Engineer: The target is a PBP domain-containing protein from Betaproteobacteria: MVAIAHPATSEEAIPRATLRAIFGMLLQKWPNNTAVKVFVLRDDAPEHATFSKSVLQVFPHQLRMAWDRQVFSGQGQYPEQLGSTQEILSRVASTPGAMGYVKASEVNHNVRVLQVR

The starting minibinder is: MSVFERIREAFEEVREEAEELAKNPNLHPLARADYAFIAILAEDAIENLGDSPEARENRRRIVNTYRETREEVEELLQ

In silico complex, binder last:
Amino acid sequence: MVAIAHPATSEEAIPRATLRAIFGMLLQKWPNNTAVKVFVLRDDAPEHATFSKSVLQVFPHQLRMAWDRQVFSGQGQYPEQLGSTQEILSRVASTPGAMGYVKASEVNHNVRVLQVR
Amino acid sequence: MSVFERIREAFEEVREEAEELAKNPNLHPLARADYAFIAILAEDAIENLGDSPEARENRRRIVNTYRETREEVEELLQ
């Protein structure tokens, strides 16, 4: 599993902790003030669990806790839940400021792969 | 004090420290967001104390995550 971003995104490498904060919906804007948009699968999807554990180093329920806290405090929004990694790939390619994840074998030229440093 | 009470106190300290760092105006907004997530992880550990292999692994992951985040933030400040 790899993190992907819209190709206009200027970051090519990102700290793992910052990537966690983005997928936790705790960061509202990129440094260039573009709004952050995050696409995920449902919590029990195998790809979501693999990405959460191996790339973000958190459990899916810990992401859900972060989302719930932001929404209940009025400080944030839930990420948009999509039905497949193919849908995530298409939506990230067409949405400025967007991030998501796919299998490494699914990457194409319409998205940027983020390196975790 | 019991083992789990000591563990609770340790993670309460992590949560408090991370919450303070998340509100520190001298830190970059990205660093503050990183620490905000660590506070959430520490709260999860406090709410799910136990001696199962899964609970111990979760606590170890949180400690490693906190250490990693502090190292990355220190790099950003250079």

Analyst: All structures and binding changes here are computed predictions, not measurements.

Engineer: The binder's Asn58, on helix 3, touches the target's Phe59 and hydrogen-bonds to Gln62. What does Asn58Leu do?

Analyst: Predicted affinity decreases. Leucine still meets Phe59, but its side chain cannot form the hydrogen bond, which probably explains the loss.

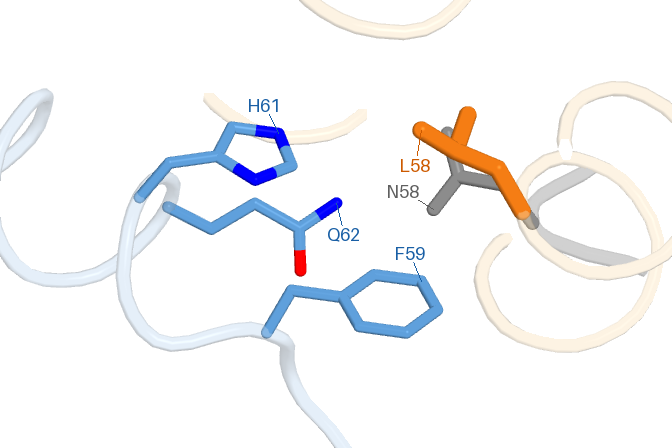
Asn58Leu, with the old side chain in gray, the new one in orange, and target Phe59, His61 and Gln62 in blue. Dashes in these pictures mark polar contacts in a single prediction; some don't hold up in repeat predictions, and the text doesn't count them.

Engineer: On helix 2, Leu30 rests against the target's Leu27. What about Leu30Ile?

Analyst: Predicted affinity increases, making this the best design so far. Isoleucine keeps Leu27 and also reaches target Thr18, so its branching may fit better.

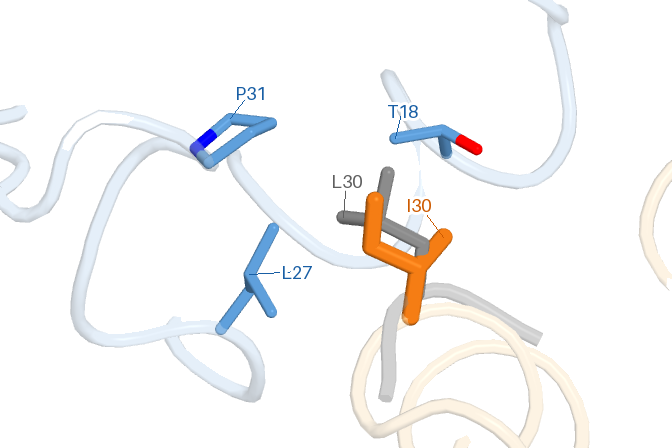
Leu30Ile beside target Thr18, Leu27 and Pro31.

Engineer: Building on that, how does Ala33Glu fare? The alanine sits against target Leu26 and Leu27.

Analyst: Predicted affinity decreases sharply, and the binder cannot be placed reliably. A larger, charged side chain probably doesn't fit against those hydrophobic leucines.

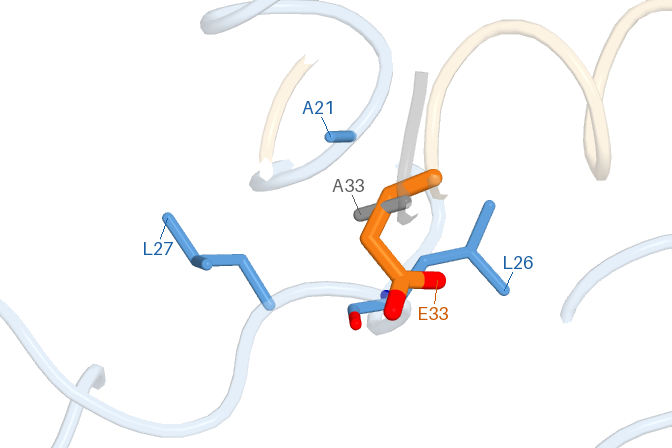
Ala33Glu with target Ala21, Leu26 and Leu27.

Engineer: And Thr65Ala, on helix 3, where threonine touches the target's Arg20?

Analyst: There is a large increase in predicted affinity, and the mutation is kept. The backbone of Ala65 hydrogen-bonds to Arg20, while binder Glu68 gains salt bridges to target Arg16 and Arg20. The smaller side chain may make room for those pairings.

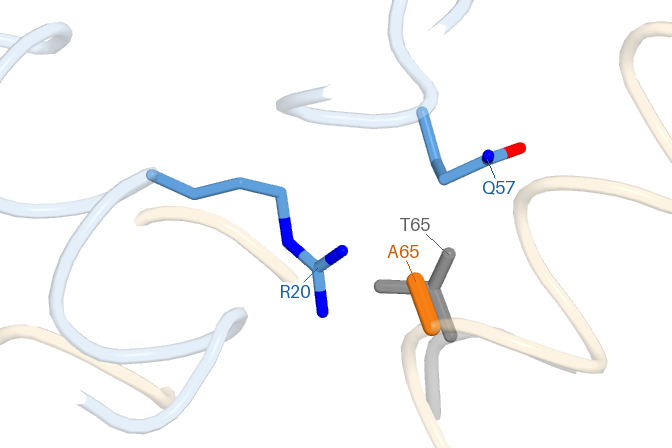
Thr65Ala near target Arg20 and Gln57.

Engineer: What about Asp34Glu with Glu72His? Asp34 touches target Ala17 and hydrogen-bonds to Thr18. Glu72 touches target Pro15 and bonds to Ala17's backbone.

Analyst: Together they increase predicted affinity, so both join the best design so far. Glu34 adds packing against Thr18 and a bond to its backbone. His72 keeps only Pro15, and binder Glu75 gains a salt bridge to target Arg117. Glutamate's longer reach may help, but neither mutation can be credited alone.

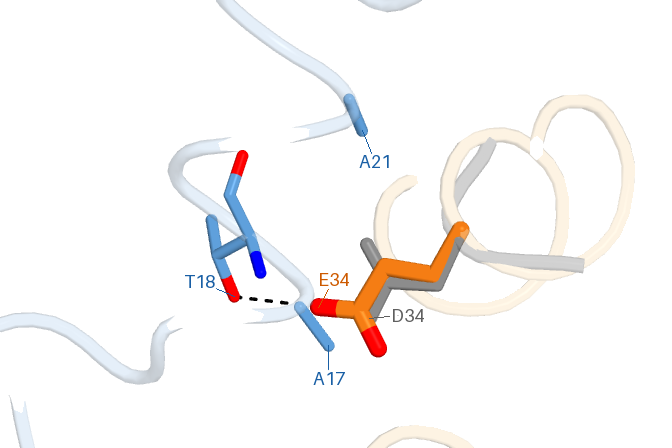
Asp34Glu beside target Ala17, Thr18 and Ala21.

Engineer: Take Phe37Asn with Asp44Tyr, on helix 2. Phe37 lies among target Arg20, Gly24, Leu26, Val58, Gln62 and Leu63. Asp44 hydrogen-bonds to target His61 and Gln62 and touches Met65.

Analyst: This variant's predicted affinity decreases. Asn37 reaches only target Ala21 and Leu26, while Tyr44 keeps its neighbors but loses the Gln62 bond. Removing the ring from a largely hydrophobic pocket is a plausible cause, though either mutation could contribute.

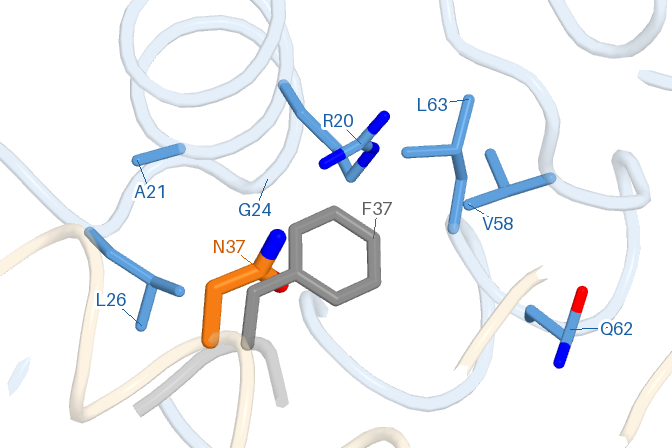
Phe37Asn among target Arg20, Ala21, Gly24, Leu26, Val58, Gln62 and Leu63.

Engineer: How about Asn58Asp with Ala65Leu? Asn58 contacts target Phe59 and Gln62, and Ala65 has its backbone bond to Arg20.

Analyst: The pair lowers predicted affinity. Asp58 touches Phe59 and Leu65 touches Arg20, but the hydrogen bonds disappear, as do binder Arg61's contacts. That fits a preference for an amide at 58 and a small residue at 65, without separating their effects.

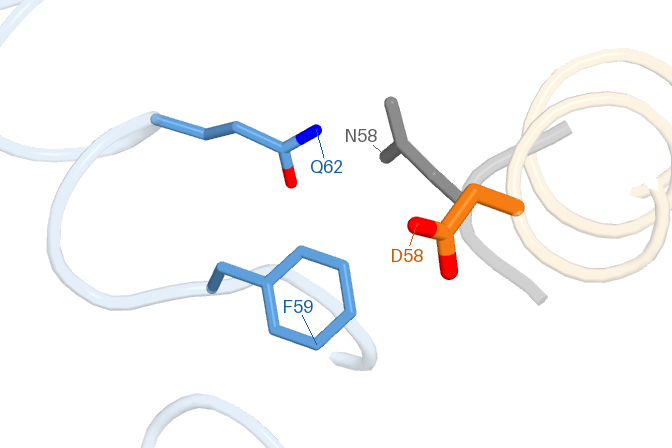
Asn58Asp with target Phe59 and Gln62.

Engineer: Glu34 touches target Ala17 and bonds to Thr18's side chain and backbone. What happens with Glu34Lys?

Analyst: Predicted affinity falls steeply. Lysine still contacts both residues but loses the backbone bond, and binder Arg61 loses its contacts. Lysine's side chain cannot accept a hydrogen bond, and its charge may be unwelcome near target Arg16 and Arg20.

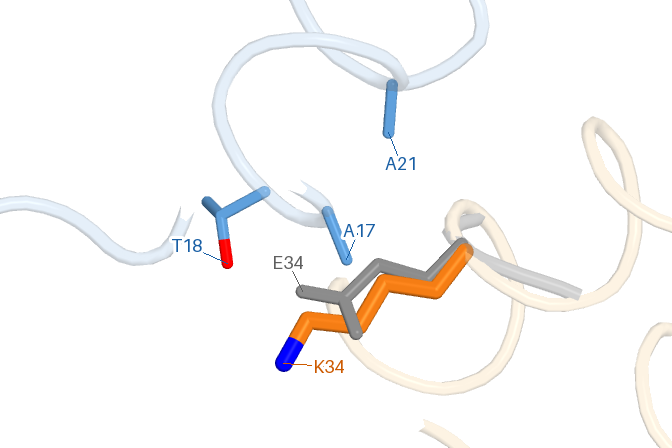
Glu34Lys near target Ala17, Thr18 and Ala21.

Engineer: On helix 1, Glu19 only grazes the target's Arg69. What does Glu19Phe do?

Analyst: Predicted affinity is about the same, so Glu19 stays. The ring finds no lasting contact, suggesting that this position is peripheral.

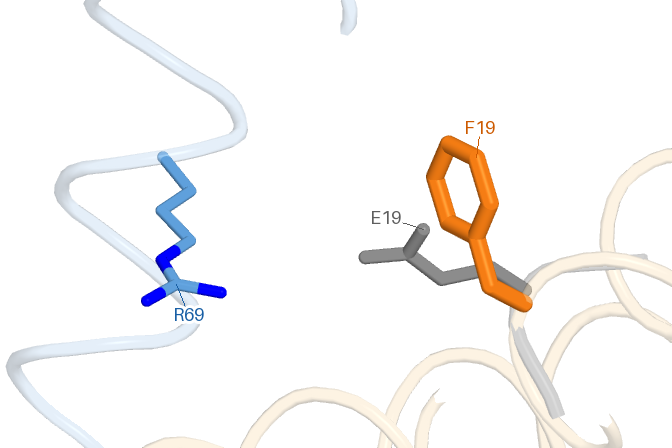
Glu19Phe with target Arg69.

Engineer: And Arg56Lys, on helix 3, where arginine has no regular partner on the target?

Analyst: Predicted affinity hardly moves, and the mutation isn't kept. Lysine preserves the charge and also lacks a partner, so the interface probably feels little difference.

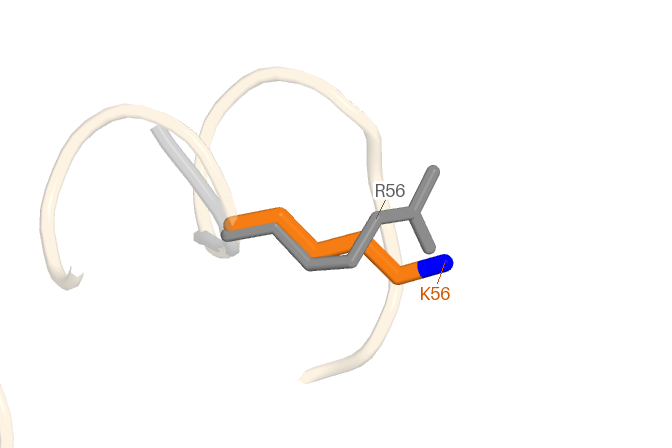
Arg56Lys, with no target residue close enough to be drawn.

Engineer: Glu43, on helix 2, forms a salt bridge with target Arg69. What about Glu43Lys?

Analyst: It leaves predicted affinity essentially unchanged, and Glu43 remains. Lysine makes no persistent contact, so the bridge seems to contribute little, as is common for exposed charge pairs.

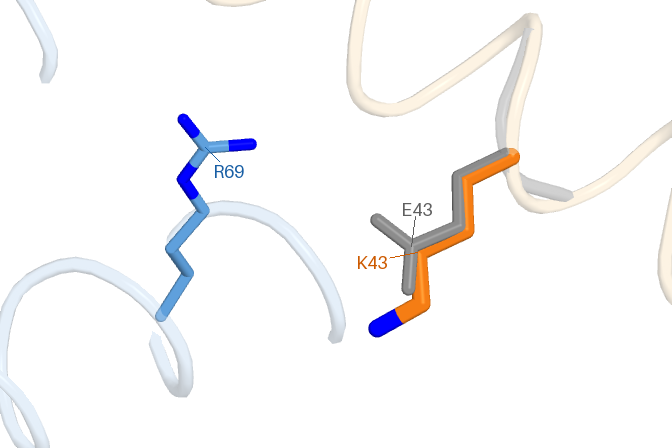
Glu43Lys with target Arg69.

Engineer: Consider Ala31Gly with Arg61Phe. Ala31 has no stable target contact. Arg61, on helix 3, touches target Phe59 and hydrogen-bonds to Gln57 and Lys53's backbone.

Analyst: Predicted affinity holds level, and neither is carried forward. Gly31 stays out of contact, while Phe61 lies against the same residues as the arginine. Packing may compensate for the lost bonds.

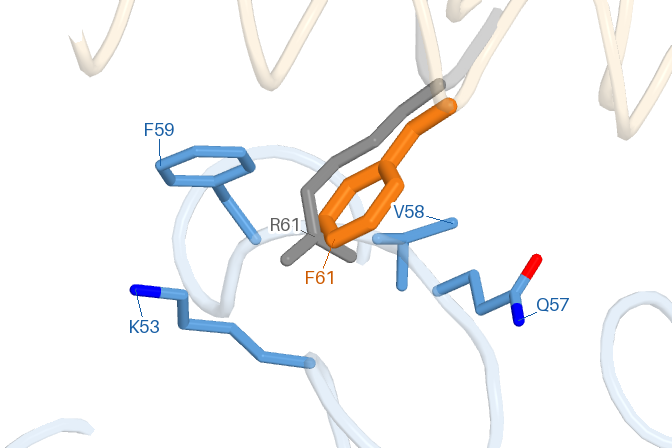
Arg61Phe beside target Lys53, Gln57, Val58 and Phe59.

Engineer: Leu41, on helix 2, nestles against target Val58 and Gln62. How does Leu41Tyr fare?

Analyst: Predicted affinity decreases. Tyrosine keeps both and bonds to target Gln57's backbone, but binder Arg61 loses its Gln57 bond and Phe59 contact, and binder Phe37 leaves Gln62. The bulkier ring may displace its neighbors.

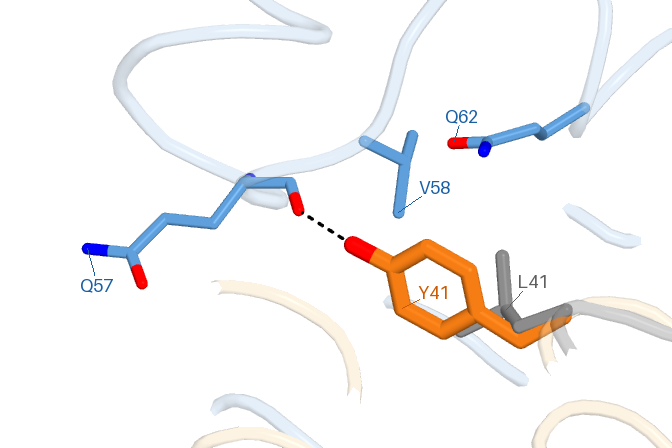
Leu41Tyr with target Gln57, Val58 and Gln62.

Engineer: Near the end of helix 3, Glu75 pairs with target Arg117. What does Glu75Asp change?

Analyst: Predicted affinity stays about level, so Glu75 is retained. The shorter aspartate loses the salt bridge, which appears dispensable.

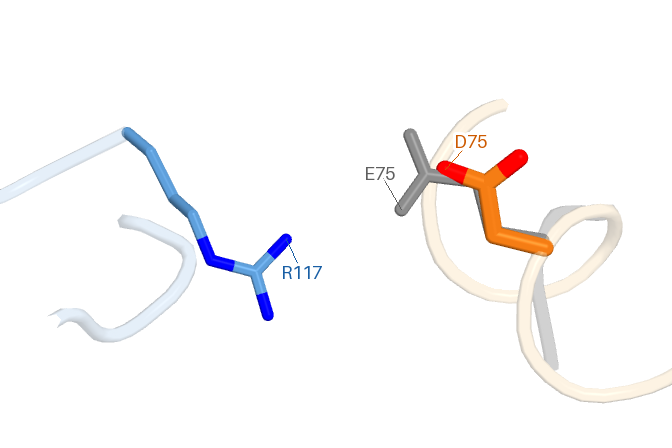
Glu75Asp with target Arg117.

Engineer: And His72Phe, where histidine leans on the target's Pro15?

Analyst: That decreases predicted affinity. Phenylalanine still meets Pro15, so the local contacts don't explain it. Farther away, binder Ile40 loses target Leu26, and binder Arg61 loses target Phe59.

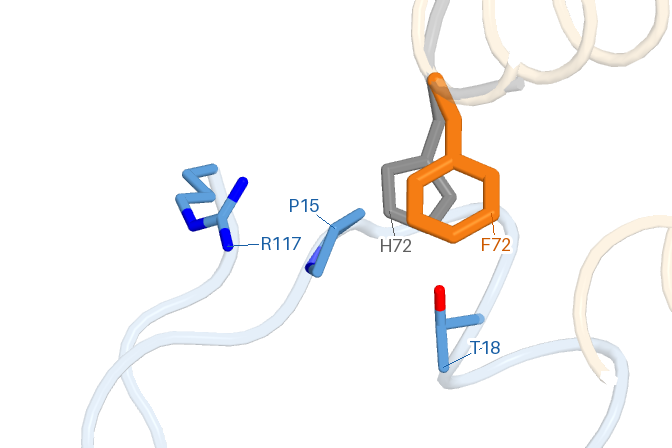
His72Phe near target Pro15, Thr18 and Arg117.

Engineer: What about Glu34Tyr with Arg61Asp? Glu34 contacts target Ala17 and Thr18, and Arg61 contacts target Lys53, Gln57 and Phe59.

Analyst: Predicted affinity goes down. Tyr34 keeps its neighbors but loses the bond to Thr18's backbone. Asp61 makes only a salt bridge to Lys53, and binder Glu68 parts from target Arg16. The missing backbone bond echoes Glu34Lys and may matter, though neither mutation is isolated.

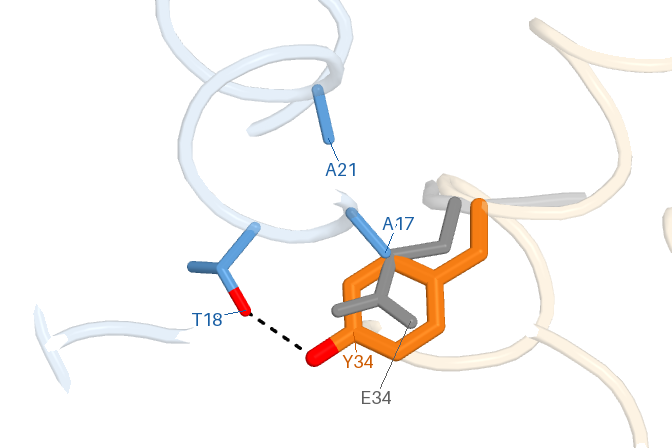
Glu34Tyr beside target Ala17, Thr18 and Ala21.

Engineer: Which design is best overall?

Analyst: The one carrying Leu30Ile, Asp34Glu, Thr65Ala and Glu72His, with a confidently modelled interface and predicted affinity far above the start: MSVFERIREAFEEVREEAEELAKNPNLHPIARAEYAFIAILAEDAIENLGDSPEARENRRRIVNAYRETREHVEELLQ

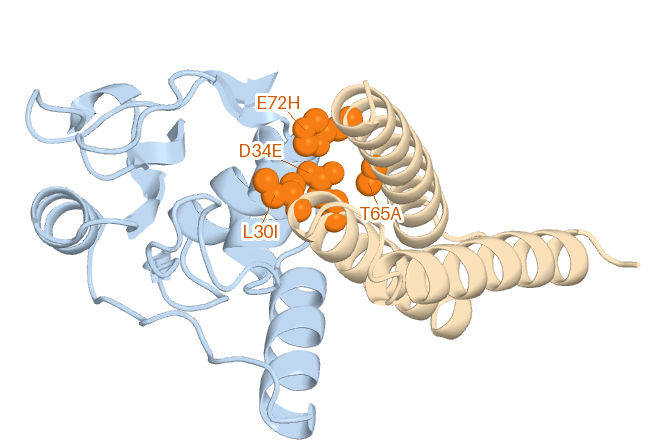
The final complex, with the target in pale blue, the binder in pale orange and the mutated side chains as orange spheres.

Engineer: What does this target want from a binder?

Analyst: On helix 2, the predictions favor hydrophobic side chains facing target Leu26, Leu27 and Val58: branched Ile30, small Ala33, Leu41 and probably aromatic Phe37. Beside them, they favor a hydrogen-bond acceptor, Glu34, reaching target Thr18. On helix 3, they favor Asn58 bonding to target Gln62, histidine over phenylalanine at 72, and a small Ala65, which seems to let Glu68 pair with target Arg16 and Arg20.

Binder positions 19 and 56, and the salt bridges from 43 and 75, appear to matter little. The predictions argue against a bulky ring at 41 or losing the amide at 58, and most strongly against a large charged residue at 33 or a positive one at 34.